Refining a minibinder against an archaeal SWIM-type domain-containing protein

The target, a SWIM-type domain-containing protein from Archaea: MVESTQKLDEVVELIKLKQKLDAKELESYRKIFGERLDKAIESVKKKRVKKYVFKPSGIVRWIVVGKHKEHIILPEIRFCTCEDSFRQMLDGKRPLCYHLIAQKIAEAIGKYEVIEEKDEMYRFLSIDW

The starting binder, 82 residues long: MPKEVREELEDLIESLYIFVEFLLKPLKNPGPEFRKARAVDDFKLIWRDMKRRFIKRGPGFREAWEELEKTFEKLLEELKKQ

Predicted starting complex, target first:
Amino acid sequence: MVESTQKLDEVVELIKLKQKLDAKELESYRKIFGERLDKAIESVKKKRVKKYVFKPSGIVRWIVVGKHKEHIILPEIRFCTCEDSFRQMLDGKRPLCYHLIAQKIAEAIGKYEVIEEKDEMYRFLSIDW
Amino acid sequence: MPKEVREELEDLIESLYIFVEFLLKPLKNPGPEFRKARAVDDFKLIWRDMKRRFIKRGPGFREAWEELEKTFEKLLEELKKQ
């Protein structure tokens, strides 16, 4: 059984090299990730991926803007605050939602908004997260 | 504890354990003290989010989480030593 982390790394590396997927590649990876891949690519195209950098601590928080709220991403551990990820965890699965895929793609091709803030603003901004 | 609640909690704990394992992995720079502070902040975010959403599933879920918190208090104290 091929781990979804392996396939995610493959598609992200391909996008990094080619800057997009052709139709055959997209169809092939869609069989693995489903509509999550399309939603992730769209999210990156619409610049819904944000990287907050807090100073002077250096804390980084990745955000993906969804339909109803912004979702916090901790990419190193594959954590996202969205409902799809929570349901996957309740099912005993390691979560992989379209927000996590979008963050990986956005970082790989450099297509995300960088927002610098002061550390004292973190607690106010995180209320909505 | 109802069987459904226990099974969902056990699966969520497995996810939490995996997250903690990754948070505690050594990475090159920054140093250990800075790293521990970042891991604690990340853990607090994860814990708050998972708790909030788990207990909203109903009264039995809240009771199950409260029992987890009693057990987890000792583990949290040990994590602070790292």
């Amino acid at each position: 059984m091929v781990e979804s982390t392996q396939k995610l790394d493959e598609v992200v590396e391909l996008i990094k090299l080619k800057q997009k997927l052709d139709a055959k590649e997209l169809e092939s990876y869609r069989k693995i990730f489903g509509e999550r891949l399309d939603k992730a690519i769209e999210s990156v195209k619409k610049k819904r991926v944000k990287k907050y950098v807090f100073k002077p601590s250096g804390i980084v928080r990745w955000i993906v803007v969804g339909k109803h709220k912004e979702h916090i991403i901790l990419p190193e551990i594959r954590f996202c605050t969205c409902e799809d990820s929570f349901r996957q965890m309740l099912d005993g699965k390691r979560p992989l939602c379209y927000h996590l895929i979008a963050q990986k793609i956005a970082e790989a091709i450099g297509k995300y908004e960088v927002i610098e803030e002061k550390d004292e603003m973190y607690r106010f901004l995180s209320i909505d997260w | 504890m109802p069987k459904e609640v226990r099974e969902e909690l056990e699966d969520l704990i497995e996810s939490l354990y995996i997250f903690v394992e990754f948070l505690l992995k050594p990475l090159k720079n920054p140093g250990p003290e800075f790293r521990k502070a970042r891991a604690v902040d990340d853990f607090k975010l994860i814990w708050r989010d998972m708790k909030r959403r788990f207990i909203k599933r109903g009264p039995g879920f809240r009771e199950a989480w409260e029992e987890l918190e009693k057990t987890f208090e000792k583990l949290l104290e040990e994590l602070k030593k790292q």

The binder's first two helices lie across a largely hydrophobic site, formed by the target's I72, L74, I77 and F79 and, on an adjoining helix, F86, M89 and L90. The target's R61 and T81 offer polar contacts nearby. All structures and binding outcomes here are computational estimates, and none has been measured. Each design makes swaps in the parent sequence, meaning the best binder so far, and is compared with it.

The first design combines E8W and D11V in helix 1 with I46N in helix 2. The predicted effect on target engagement is a large reduction. In the parent, I46 rests against the target's L74, I77 and F79, while E8 grazes L90 and D11 meets G92. A polar asparagine probably suits that greasy patch poorly, but the variant cannot be placed reliably and no swap is isolated. The parent stays.

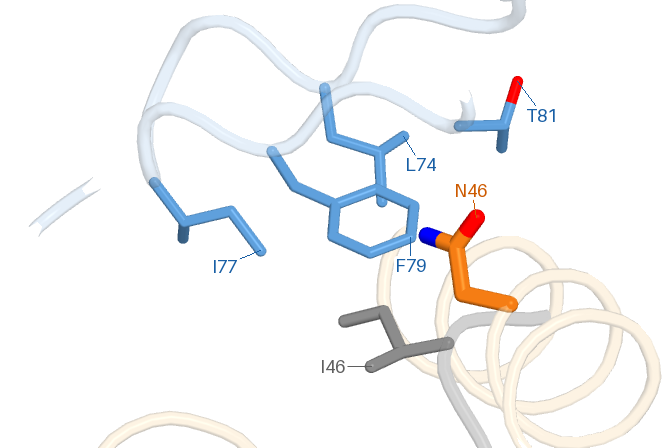
I46N, overlaid on the parent's pose, is shown near the target's L74, I77 and F79, with the old side chain gray, the new one orange and target residues blue. In every panel, a dashed line is a polar contact in that particular model; only those that persist from model to model count as bonds in the text.

Next come D41E, R53N and R57F, all in helix 2. Put simply, they are expected to make the binder stick far less tightly. The parent's R53 hydrogen-bonds to the backbone of the target's T81 and C82 and leans on F86. R57 contacts L90, and D41 only skims I59 and R61. Asparagine may be too short to replace R53, though with no dependable pose the cause remains open. All three are dropped.

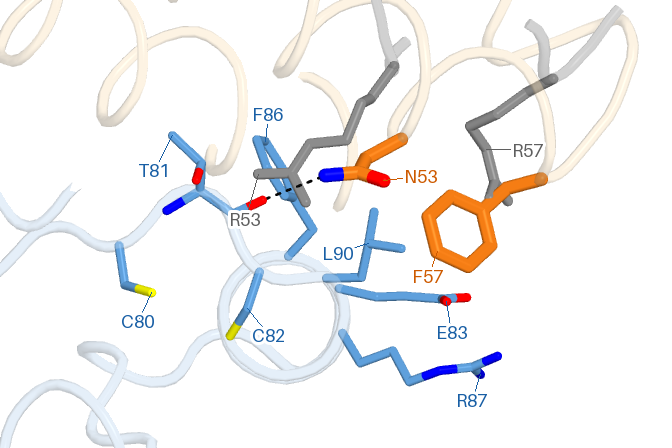
R53N and R57F are shown with the target's T81, C82, F86 and L90.

Another design pairs D11Y and F22Y in helix 1 with R38Q in helix 2. Predicted affinity after these swaps improves. Y11 extends from the target's G92 to L90 and D91. Y22 keeps its contact with I77, trades R94 for L74 and hydrogen-bonds to E76. R38 sat near the target's R61, positive against positive, whereas neutral Q38 lies against Y122. Any of these could help, and together they become the parent sequence.

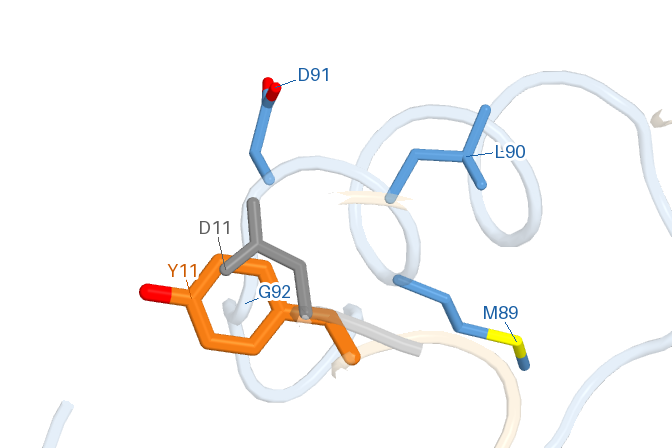
D11Y is shown beside the target's L90, D91 and G92.

E8Y is now tried alone. Benchmarked against the parent, it ranks far lower for predicted binding. E8 touches the target's L90 and lies near D91, another acid, so removing its charge might seem useful. Yet no credible pose emerges with tyrosine. The ring may be too bulky here, but the contacts do not explain the loss. E8 is kept.

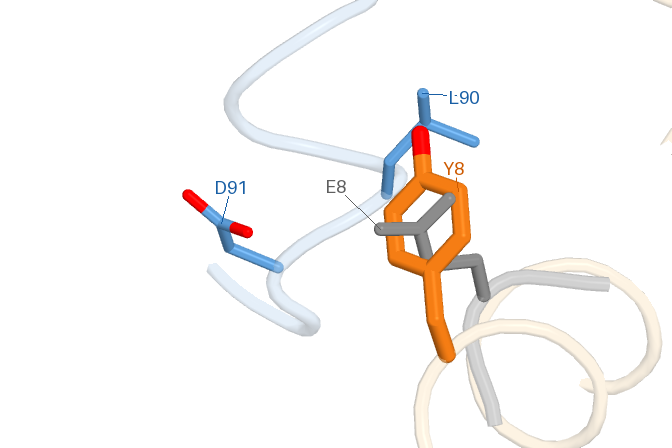
E8Y, overlaid on the parent's pose, is shown near the target's L90 and D91.

The following swap is L12Q, in helix 1. The model suggests that it hinders recognition of the target. Leucine nestles among the target's F86, M89 and L90, while glutamine retains only L90. The binder's S15 and L16 pick up contact with L90 as E8 and Y11 lose it. A polar amide probably cannot replace leucine in this hydrophobic cluster, and L12 stays.

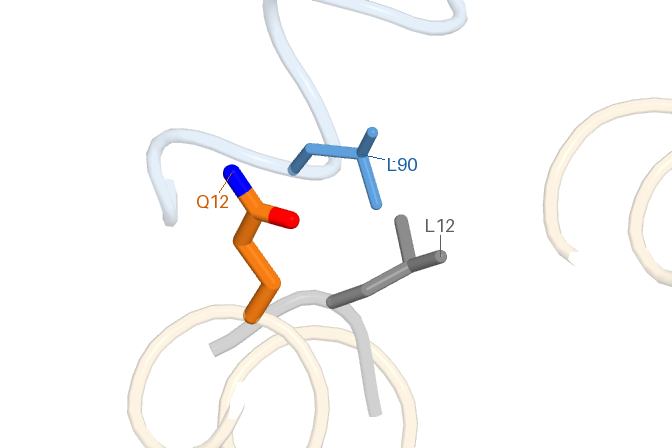
L12Q is shown beside the target's L90, with the parent overlaid on the new pose.

L23Q in helix 1 is then combined with M50L and R57Q in helix 2. The computed effect on engagement is a reduction. Q23 gains a hydrogen bond to the target's R61, and Q57 touches F86 as well as L90. However, M50 lay against F79 and F86, and L50 merely brushes M89. The binder also shifts, taking E8 and Y11 off L90. Lost hydrophobic contact may outweigh the gains, and the parent is retained.

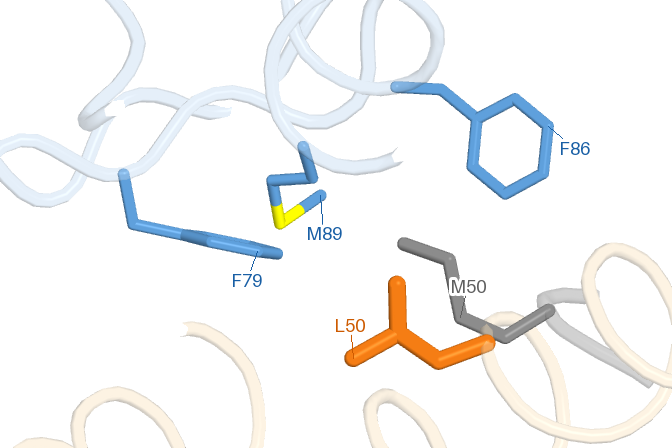
M50L is shown with the target's F79, F86 and M89.

E8Y returns, accompanied by L24I in helix 1 and F61H in helix 3. In plain terms, this binder is predicted to hold the target much more loosely. Y8 only grazes the target's F86 and L90, and binder positions 24 and 61 make no steady contact before or after. The pose moves, separating L12 from the target's M89 and R57 from L90. E8Y was harmful alone, so it is the likeliest cause. Nothing is carried forward.

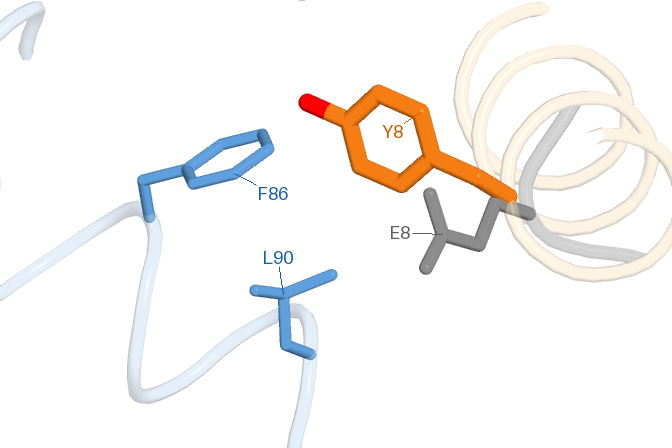
E8Y is shown near the target's F86 and L90, with the parent overlaid on the new pose.

The next design makes one swap in helix 2, F54A. Modelled affinity falls sharply. The parent's phenylalanine presses against the target's L90, and with alanine there is no trustworthy pose. Trimming the ring to a methyl group probably leaves a hydrophobic gap, and may also loosen the binder's own fold. F54 remains.

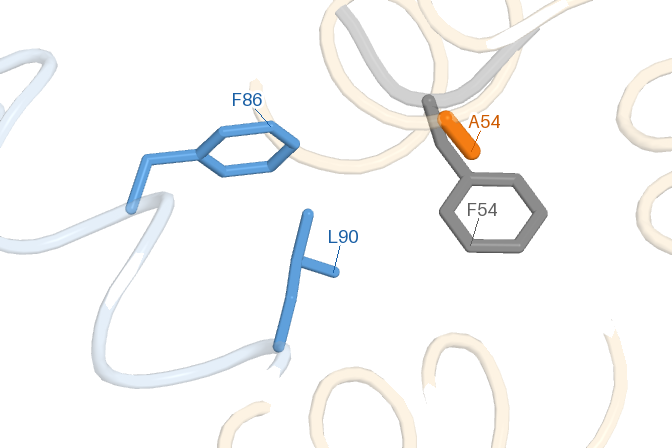
F54A, overlaid on the parent's pose, is shown with the target's F86 and L90.

R53S changes the neighboring position. Set against the parent, it ranks far lower for computed binding. R53 hydrogen-bonds to the target's T81 backbone, forms a salt bridge with E83 and lies along F86. The serine variant has no reliable placement, presumably because so short a side chain cannot span these partners. It is discarded.

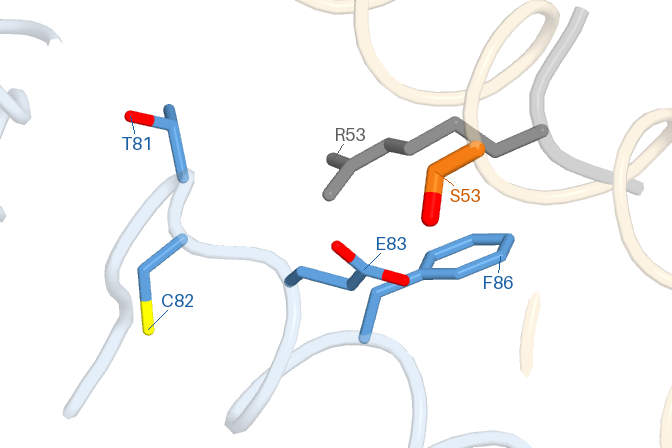
R53S is shown with the target's T81, E83 and F86.

R53Y puts a ring at the same position. The model indicates that it impairs recognition. Tyrosine reaches the target's C82, E83 and F86, but gives up the backbone hydrogen bond and the salt bridge. Elsewhere, the binder's L12 loses touch with M89. The loss is smaller than with serine, suggesting that bulk replaces only part of what arginine supplies. The parent stands.

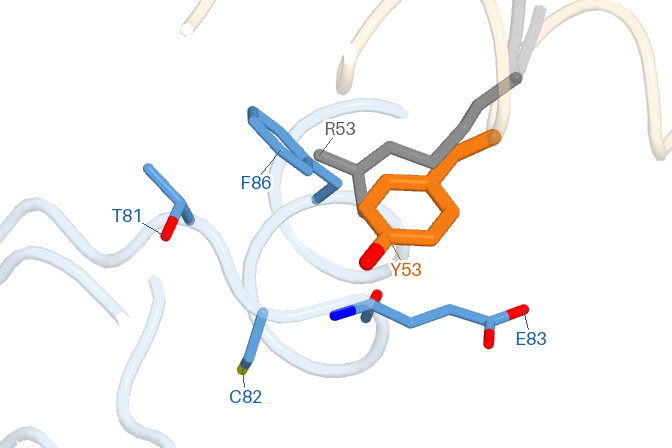
R53Y is shown with the target's C82, E83 and F86.

Back in helix 1, the swap is S15R. Predicted engagement drops steeply. The small serine sits against the target's M89, and the arginine variant finds no convincing pose. A long, positive side chain may crowd this spot or be repelled by the target's nearby K93 and R94. S15 is kept.

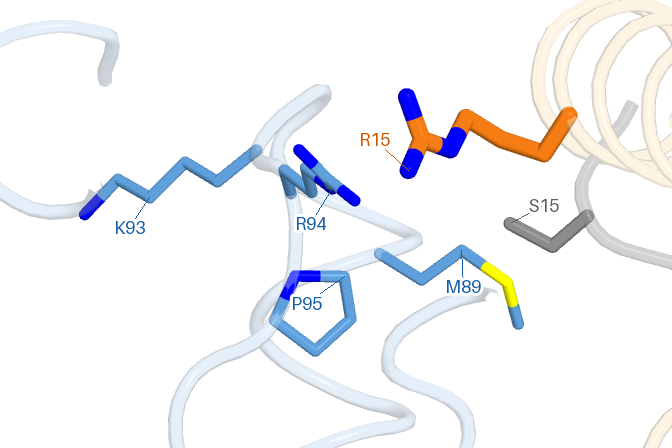
S15R is shown near the target's M89, K93 and R94.

F34M, D41L and L45V are made together in helix 2. Put simply, the binder is expected to stick less tightly. F34 covers the target's S57, I59 and D119, whereas methionine keeps only D119. L41 still touches R123 but cannot form the salt bridge that D41 made. Position 45 has only glancing contacts either way. The lost ring and the lost charge pair are both plausible causes, and the parent is unchanged.

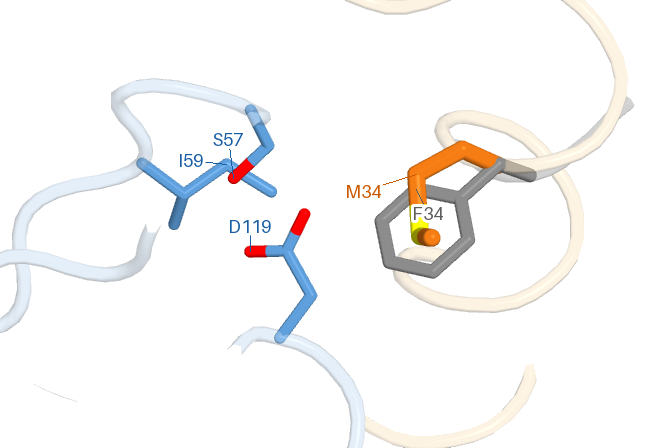
F34M is shown with the target's S57, I59 and D119.

Position 53 is revisited with R53K. Predicted affinity after this swap rises. Lysine preserves the hydrogen bond to the target's T81 backbone and the contact with F86, and it touches E83, though without a salt bridge in this model. The binder's R35 also gains a hydrogen bond to the S57 backbone. A long, flexible, positive side chain seems to suit the position, but the contacts do not show clearly why lysine beats arginine. K53 joins the parent sequence.

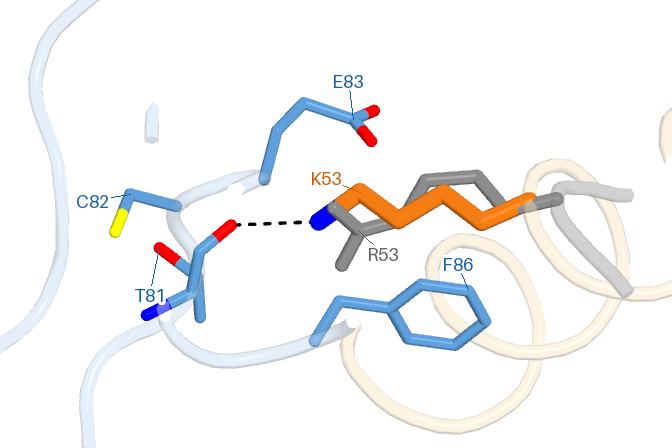
R53K is shown with the target's T81, E83 and F86.

The next design exchanges aromatics, with Y11F, F34Y and F54Y. Compared with the parent, it ranks far lower for predicted binding. Y11 contacted the target's L90, D91 and G92, F34 met D119, and F54 lay on F86 and L90. Each swap only adds or removes a hydroxyl, yet no dependable pose results. Burying a hydroxyl at position 54 could be costly, although that swap is not isolated. None is adopted.

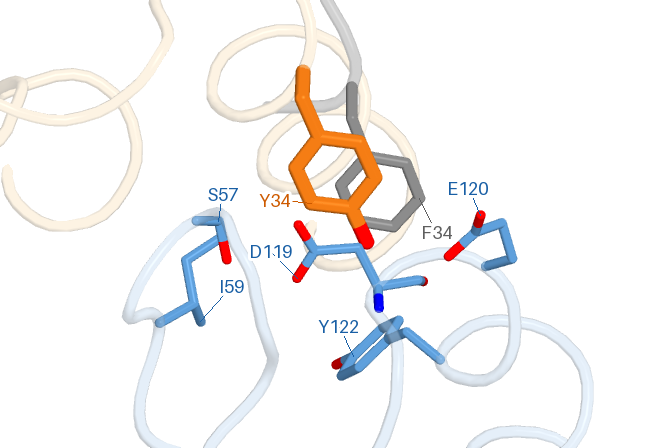
F34Y is shown near the target's S57, I59, D119 and Y122.

Y11N and Y22R in helix 1 are then joined by D49T in helix 2. The model suggests that they enhance recognition. N11 hydrogen-bonds to the target's L90 backbone and still touches G92. T49 settles against F79 and T81, where aspartate only skimmed K69 and T81, plausibly because neutral threonine suits an aromatic neighbor better. R22 keeps I77 but loses the hydrogen bond to E76 and approaches the like-charged R94. The pose shifts, bringing the binder's F19 onto I77 and M89, and L23 onto I77. The credit cannot be divided, and all three swaps enter the parent sequence.

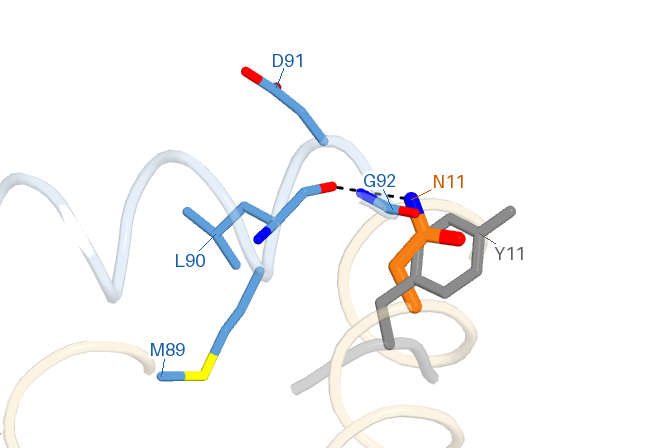
Y11N is shown beside the target's M89, L90 and G92.

I46V shortens a side chain in helix 2. Computed engagement is comparable to the parent's. Isoleucine touches the target's L74, I77 and F79, while valine keeps only F79. The position apparently tolerates a smaller hydrophobic residue, but with no clear gain, I46 stays.

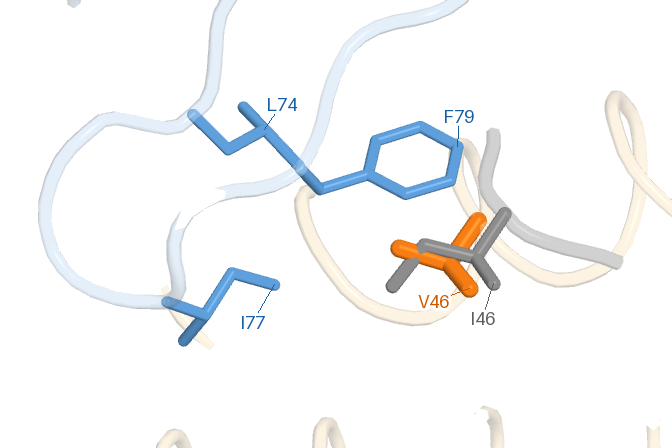
I46V is shown with the target's L74, I77 and F79.

The best design overall carries D11N, F22R, R38Q, D49T and R53K. Its predicted binding is far better than that of the starting binder, and its interface is modelled with confidence.

The final sequence: MPKEVREELENLIESLYIFVERLLKPLKNPGPEFRKAQAVDDFKLIWRTMKRKFIKRGPGFREAWEELEKTFEKLLEELKKQ

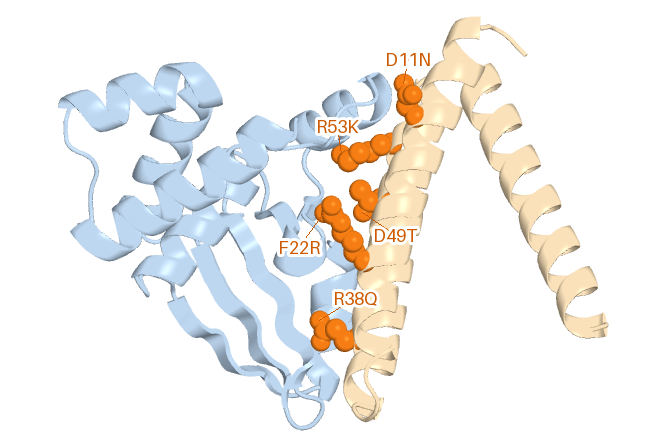
The final complex is shown with the target pale blue, the binder pale orange and the side chains that differ from the start as orange spheres.

For this target, the predictions favor hydrophobic cover over two adjoining patches. The binder's L12 and F54 lie against the target's F86 and L90, while F19, L45 and I46 cover the patch around L74, I77 and F79, with valine tolerated at 46. A small residue at 15 suits the approach to M89. At 53 they favor a long, positive side chain, preferably lysine, which in the final model bonds to the target's T81 backbone and pairs with E83.

Around the edge, the preferred design keeps E8, F34 and a salt bridge from D42 to the target's R61. It has neutral polar residues at 11, 38 and 49 and arginine at 22, although these were only tested in groups. The predictions argue against tyrosine at 8, glutamine at 12, arginine at 15, serine or tyrosine at 53, and trimming away the ring at 54.